# Side-chain swaps in a nanobody against CTO1 family protein C17G9.12c

The target, from *Schizosaccharomyces pombe*: MLYIVDFDETITTYDTIHLLAEAVNKPEEWSVISDKYWQEYLAWREALPHSTTLTSYLPLLGGSRYLEEASIKRIEKSQYFSGLSEGALDNIVQLITLRAGFVEFINALVPDLRVSKTIFHVLSVNWSARVIEQTLLHHTDLTADLLCVHANDFDFDTSTNTTNGRILARNASSLLMNSTDKVREFRRIVQTDAVSSPLNVVYIGDSPTDFGCLQISPISILMRSNQKYYDILSRFEDVQLVDISEFPVQKAVPGKKIIYTCSDWCAIQKAFLA

The starting nanobody: EVQLVESGGGLVQPGGSLRLSCAASGFTVSSNYMSWVRQAPGKGLEWIGRIYTSGSTSYNPSLKSLVTISRDNSKNTLYLQMNSLRAEDTATYYCARSQWRYIGSDYWGQGTTVTVSS

Computed backbone of the complex, before any changes:
Amino acid sequence: MLYIVDFDETITTYDTIHLLAEAVNKPEEWSVISDKYWQEYLAWREALPHSTTLTSYLPLLGGSRYLEEASIKRIEKSQYFSGLSEGALDNIVQLITLRAGFVEFINALVPDLRVSKTIFHVLSVNWSARVIEQTLLHHTDLTADLLCVHANDFDFDTSTNTTNGRILARNASSLLMNSTDKVREFRRIVQTDAVSSPLNVVYIGDSPTDFGCLQISPISILMRSNQKYYDILSRFEDVQLVDISEFPVQKAVPGKKIIYTCSDWCAIQKAFLA
Amino acid sequence: EVQLVESGGGLVQPGGSLRLSCAASGFTVSSNYMSWVRQAPGKGLEWIGRIYTSGSTSYNPSLKSLVTISRDNSKNTLYLQMNSLRAEDTATYYCARSQWRYIGSDYWGQGTTVTVSS
């Protein structure tokens, strides 16, 4: 099994990106950046046309690229994330809680990971691959050689051992900002690992940034972090939502993508590792 | 279940004041970025202001002298104080959980209507 998994609100209980901004502790500077993004987001959200299918919705989500790029440029120009130590980033790990059953699931997977019977990747729009890695290494039996994180990361000045204010792609061809970027990197991961091993592919995510990967993955799981996202998907004519307890469905409805749903990792473990 | 319920709207005369409330359930207001947004009839959404987890506030510059955002953490409630109201302040007023970015973290109440008329 090739697992490709979102981080925020899929592995973690809550979104963690705001913790990065709070670690800098410059709330007035942050409000200038964050408020501008929020205003641009409001305008974009209001202009979204109605969609009846996931297939037609995904290009609209991709249309957010310009405001995501503008936000990253404002962050870099302001130098907001300049001067963070590795220790400052590692302290954020202590503030992160993991969704129920994840630690048990991943620790049960470790023996198969060591012998390459299964593969585990994280695919995230988060800004710190380091925080993702340290969270997983700190809370689980994973070792660095068993884990691959595809996300953004802070660039470091090697002379000071602090961040230099830039956000760069890590284990990705370019920055990961939206659903389209996640699909690009999902395909790259599958092409590399599917050539090496004939594994079934599972994508697990919770939010609109995952919807592209949920559409194209052979096995797709929506982690129910937010009823809004479930409701969005449930209205699409080309989607069938199925509780993970019914995995695997024997008869798919023609013309519909099956997306399994669950609320925790205990349900995934029962379906896949039992 | 995340829920946001706005209240305190109604008819007010020009020059009057109102305080709007937003009662939150299913999450902690003080652990999230919270916003007030309004929509005048036939107009687009207009951002009013935001309160951060630190308690710091920021406002739309055009409204800054007329509005104040506060919260009561013991009641898990967000407030919008509006003063010196004008006819152009007639709108539906929404509170929103706007923690971060478009990646779907925004959650909205149903709104409360304010009408400023003599």

Residues are numbered sequentially along each chain, without an antibody numbering scheme. Every structure and outcome here is computed, with nothing measured in a laboratory.

The site centers on the target helix running through Trp30, Trp38 and Glu46. The binder's Ser35, Trp47, Arg50, Ser98, Asp106 and Trp108 gather around target Trp38. The binder's third binding loop, CDR3, also reaches target Trp127 and Lys228.

## Variant 1: Arg101 to Leu, Tyr102 to Arg, Ile103 to Thr

Binder Arg101 rests against target Trp127, while Tyr102 and Ile103 only graze the surface. With all three swapped, computed binding is about unchanged, and the starting design stays.

Leu101 meets target Ile17 and Trp127, Arg102 forms salt bridges with target Glu9, Asp15 and Asp206, and Thr103 hydrogen-bonds to target Ser64 and Glu68. These added contacts leave the flat result unexplained.

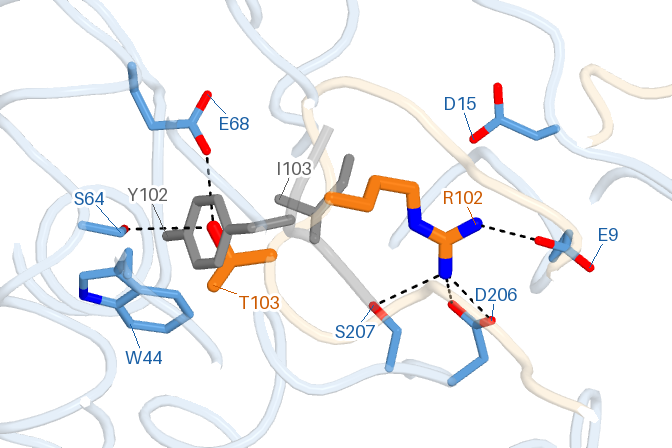
Tyr102 to Arg and Ile103 to Thr near target Glu9, Asp15 and Glu68, with old side chains overlaid in gray, new ones in orange and target residues in blue. In every panel, a dashed line is a polar contact in that particular model; the discussion ignores those that don't recur across predictions.

## Variant 2: Arg101 to Lys, Tyr102 to Arg, Ile103 to Thr

The same three binder residues change, again including the one against target Trp127. This variant ranks lower than the start and is dropped.

Arg102 and Thr103 sit much as in variant 1, and Lys101 touches target Ile17 and Trp127. Only position 101 separates the two variants, suggesting that this nonpolar patch accepts leucine more readily than charged lysine.

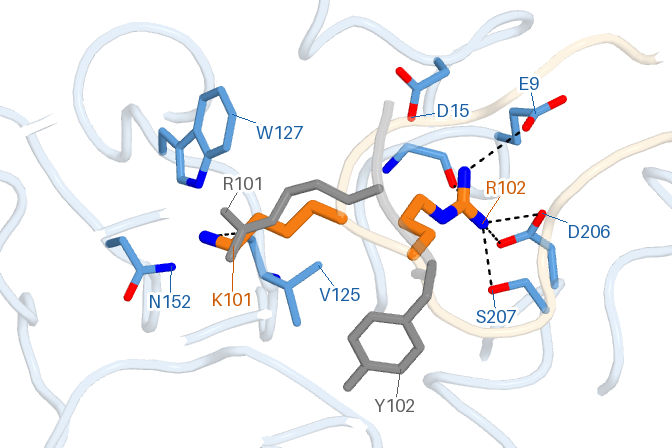
Arg101 to Lys and Tyr102 to Arg, overlaid near target Glu9, Asp15, Trp127 and Asp206.

## Variant 3: Arg50 to Leu, Ser98 to Trp, Gln99 to Thr

Binder Arg50 hydrogen-bonds to target Ser34 and, like Ser98, lies against target Trp38. Gln99 brushes target His18. Computed binding goes down sharply, so the start is retained.

The nanobody docks differently, with Trp98 against target Pro27, Trp30 and Ser31. Tryptophan may be too bulky for serine's place, though losing Arg50 could matter as much.

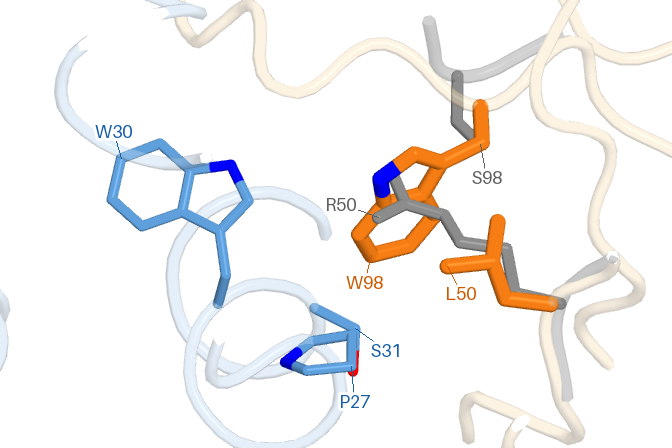
Ser98 to Trp and Arg50 to Leu, overlaid near target Pro27, Trp30 and Ser31.

## Variant 4: Arg101 to Tyr, Tyr102 to Arg, Ile103 to His

Of these binder residues, only Arg101 has a firm partner, target Trp127. The variant ranks slightly higher and becomes the best design so far.

Tyr101 lies among target Trp30, Tyr37 and Trp127 and hydrogen-bonds to target Ser71. Arg102 again bridges the three acids, while His103 bonds to target Ser64 and Glu68. A ring at 101 plausibly suits its aromatic neighbors, but its effect is not isolated here.

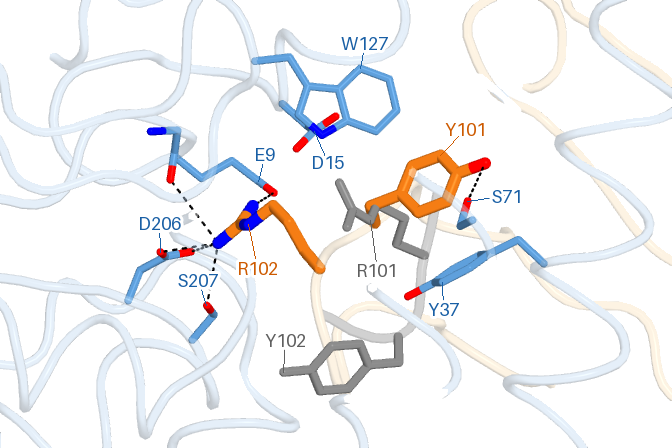
Arg101 to Tyr and Tyr102 to Arg with target Glu9, Asp15, Tyr37, Trp127 and Asp206.

## Variant 5: Arg97 to Ala, Gln99 to Arg, His103 to Thr

Binder Arg97 and Gln99 make only glancing contact, whereas His103 bonds to target Ser64 and Glu68. The predicted effect is probably negative, and the swaps are left behind.

Ala97 has no lasting partner, Arg99 pairs with target Glu9, and Thr103 preserves both hydrogen bonds. Arg99 might compete with binder Arg102 for the same acid, or Arg97 might have supported the loop.

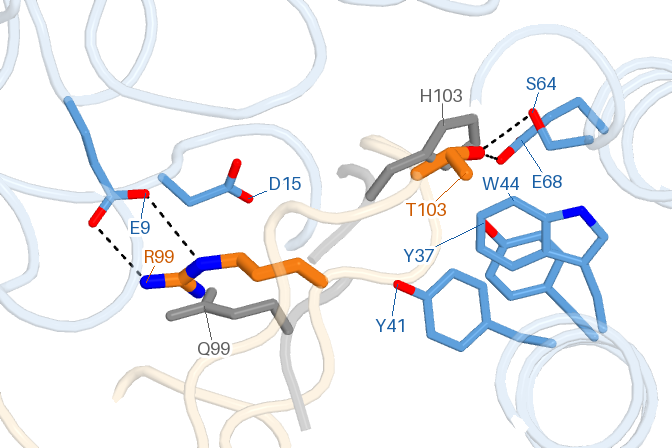
His103 to Thr and Gln99 to Arg with target Glu9, Asp15, Ser64 and Glu68.

## Variant 6: Thr53 to Ser, His103 to Thr

Binder Thr53 hydrogen-bonds to target Glu22, and His103 to target Ser64 and Glu68. The ranking hardly moves, so variant 4 stands.

Ser53 and Thr103 keep these bonds, and Thr103 also touches target Trp44. Their hydroxyl groups appear to be adequate substitutes.

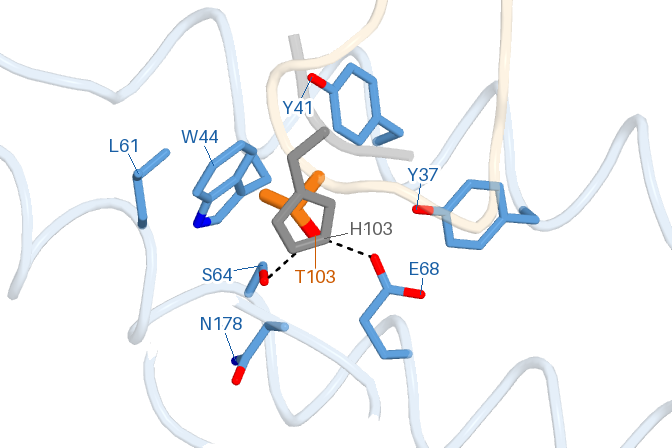
His103 to Thr beside target Trp44, Ser64 and Glu68.

## Variant 7: His103 to Met

Besides making its two hydrogen bonds, binder His103 presses against target Glu68 and Thr209. This single swap is expected to hurt greatly and is discarded.

No reliable binding arrangement emerges, so there are no new contacts to read. Methionine cannot replace histidine's hydrogen bonds, a plausible cause, although the starting design docks with nonpolar isoleucine here.

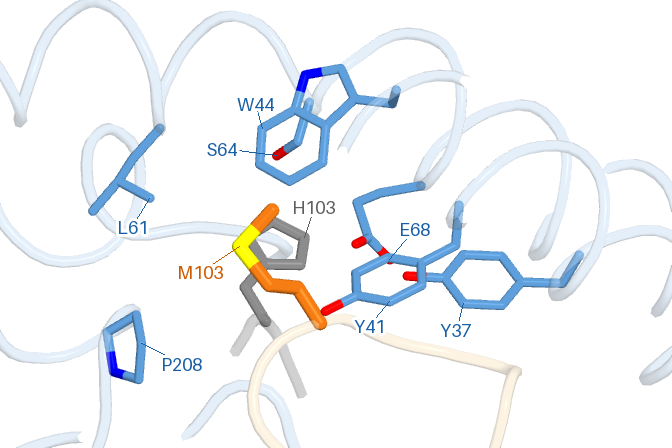
His103 to Met near target Trp44, Ser64 and Glu68.

## Variant 8: Asn32 to Tyr, His103 to Thr

Binder Asn32, in CDR1, has no stable target contact, while His103 engages target Ser64 and Glu68. Computed binding goes up slightly, and both swaps carry forward.

Tyr32 reaches target Tyr14 and hydrogen-bonds to target Glu9 and the Asp15 backbone. Thr103 keeps histidine's bonds and nestles against target Tyr41 and Trp44. Tyrosine's longer reach may contribute, but neither swap is tested alone.

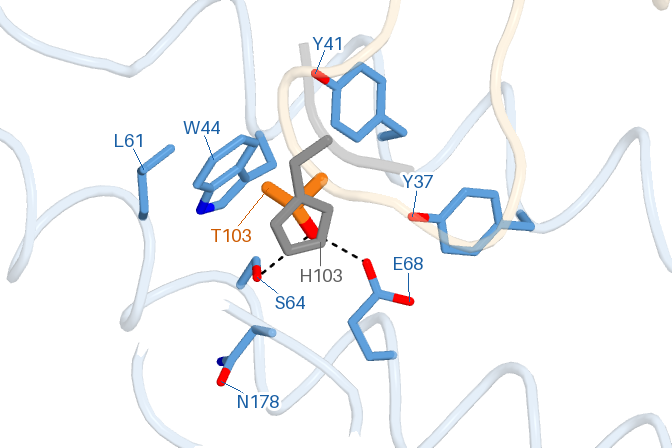
His103 to Thr among target Tyr41, Trp44, Ser64 and Glu68.

## Variant 9: Tyr32 to His, Gln99 to His

Binder Tyr32 contacts target Glu9, Tyr14 and Asp15, and Gln99 skims target Tyr37 and Trp38. The variant ranks far lower and is set aside.

Its placement on the target is uncertain, so contacts cannot explain the drop. Earlier designs dock without Tyr32, which hints that an incoming histidine is poorly tolerated.

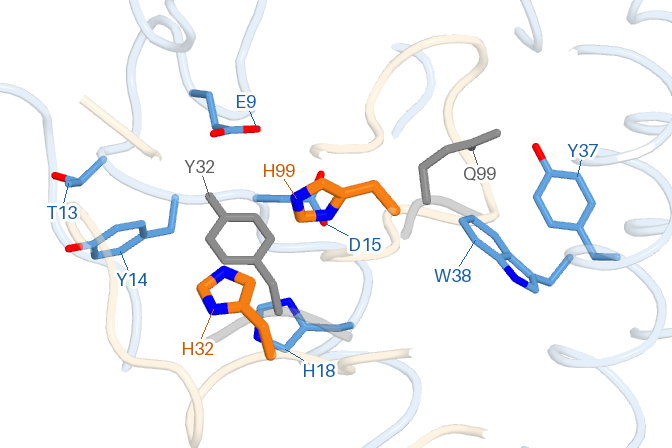
Tyr32 to His and Gln99 to His near target Glu9, Tyr14, Asp15 and Tyr37.

## Variant 10: Tyr32 to Asn, Gln99 to Met

The same binder pair changes: Tyr32, bonded to target Glu9 and Asp15, and the lightly engaged Gln99. The predicted effect is roughly neutral, leaving variant 8 in place.

Asn32 loses tyrosine's contacts, while Met99 settles against target Asp15. Either Tyr32 contributes little or methionine offsets its loss.

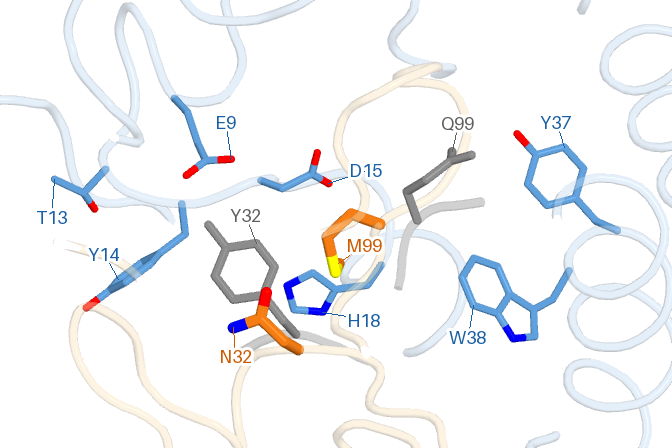
Gln99 to Met and Tyr32 to Asn with target Glu9, Tyr14 and Asp15.

## Variant 11: Tyr32 to Asn, Ser56 to Arg, Ser98 to Val

Binder Tyr32 lies against target Glu9 and Tyr14, Ser56 has no regular partner, and Ser98 touches target Trp38. This variant is expected to be a weaker binder and is not kept.

Asn32 disengages, Arg56 reaches target Pro27, Glu28 and Ser31, and Val98 still meets target Trp38. Branched valine may crowd that spot, but the contacts identify no clear cause.

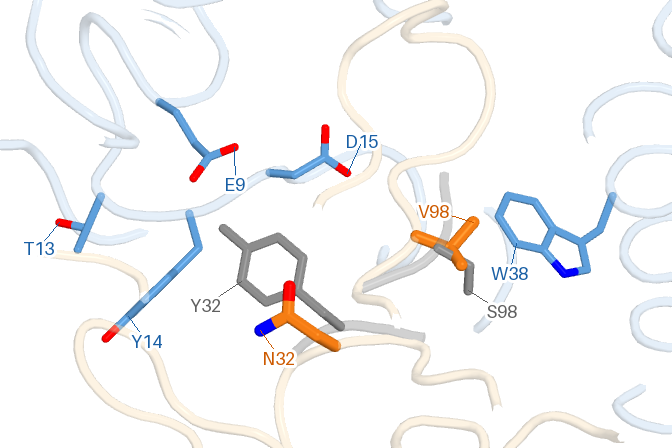
Tyr32 to Asn and Ser98 to Val with target Glu9, Tyr14 and Trp38.

## Variant 12: Tyr101 to Trp

In the best design so far, binder Tyr101 hydrogen-bonds to target Asp8 and Asp15 and touches target Ile17, Val125 and Trp127. The swap is expected to help and is adopted.

Trp101 fits against target Trp30, Ser34, Tyr37 and Trp127 and bonds to target Ser71. As the only swap, it earns the credit, probably because its broader ring fills this aromatic pocket while still offering a hydrogen-bond donor.

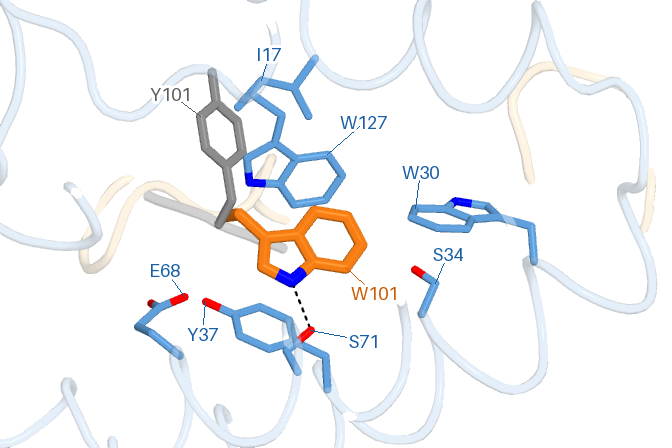
Tyr101 to Trp among target Trp30, Tyr37, Ser71 and Trp127.

## Variant 13: Tyr32 to Asn, Ser54 to Arg, Trp101 to Tyr

Binder Tyr32 now only grazes the target, as does Ser54, while Trp101 occupies the aromatic pocket. Computed binding goes down slightly, and variant 12 stays.

Asn32 finds no partner, and Arg54 meets target Glu22 and Asn25. Tyr101 contacts target Asp15, Ile17, Val125 and Trp127, but misses target Trp30 and Tyr37. Losing that ring packing may account for the dip.

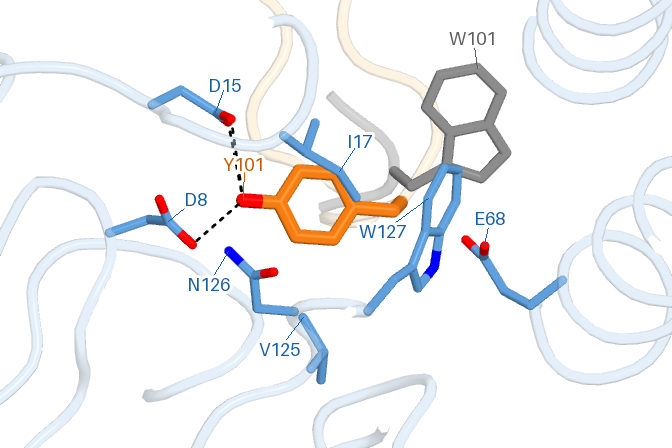
Trp101 to Tyr near target Asp15, Ile17, Val125 and Trp127.

## Variant 14: Tyr52 to Asn, Arg102 to Tyr

Binder Tyr52 engages target Ser31, Ser34 and Asp35, and Arg102 bridges target Glu9, Asp15 and Asp206. The predicted effect is strongly negative, and neither swap is kept.

The nanobody shifts. Asn52 bonds only to target Ser31, and Tyr102 lies against target Ile17, Val125 and Thr209. Lost charge pairing is a likely cause, though the smaller residue at 52 may share the blame.

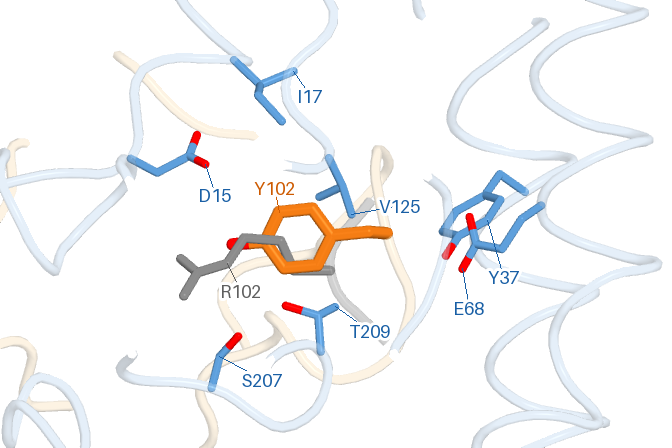
Arg102 to Tyr near target Asp15, Ile17, Val125 and Thr209.

## The resulting design

Variant 12 is the overall best and ranks far higher than the start. It carries Asn32 to Tyr, Arg101 to Trp, Tyr102 to Arg and Ile103 to Thr.

Its sequence: EVQLVESGGGLVQPGGSLRLSCAASGFTVSSYYMSWVRQAPGKGLEWIGRIYTSGSTSYNPSLKSLVTISRDNSKNTLYLQMNSLRAEDTATYYCARSQWWRTGSDYWGQGTTVTVSS

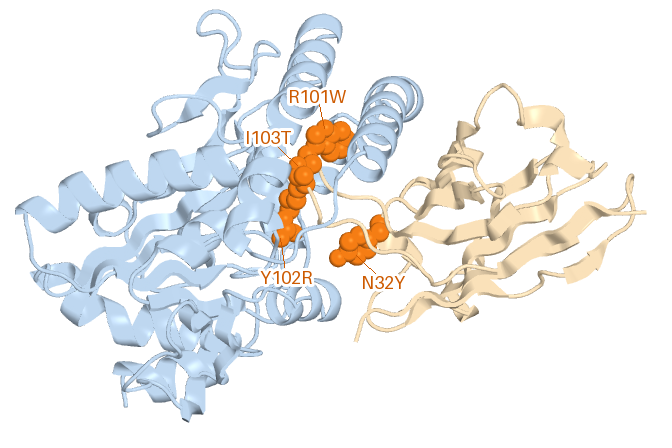
The whole final complex, with the target pale blue, the binder pale orange and side chains that differ from the start as orange spheres.

## What this target wants from a binder

The predictions favor a CDR3 that matches three neighboring surfaces. Tryptophan at binder position 101, the best-isolated gain, suits the pocket of target Trp30, Tyr37 and Trp127. Arginine at 102 complements target Glu9, Asp15 and Asp206, although it is never tested alone. Threonine or histidine at 103 supplies hydrogen bonds to target Ser64 and Glu68. Tyrosine at 32 seems optional.

The favored designs also retain the original hold on the target's Trp38 helix, through the binder's aromatic Trp47, Tyr52 and Trp108, charged Arg50 and Asp106, and small Ser98.

The predictions argue against methionine at 103 and lysine at 101. With less certainty about individual swaps, they also disfavor combinations that enlarge Ser98, remove Arg50, Tyr52 or Arg102, or place histidines at both 32 and 99.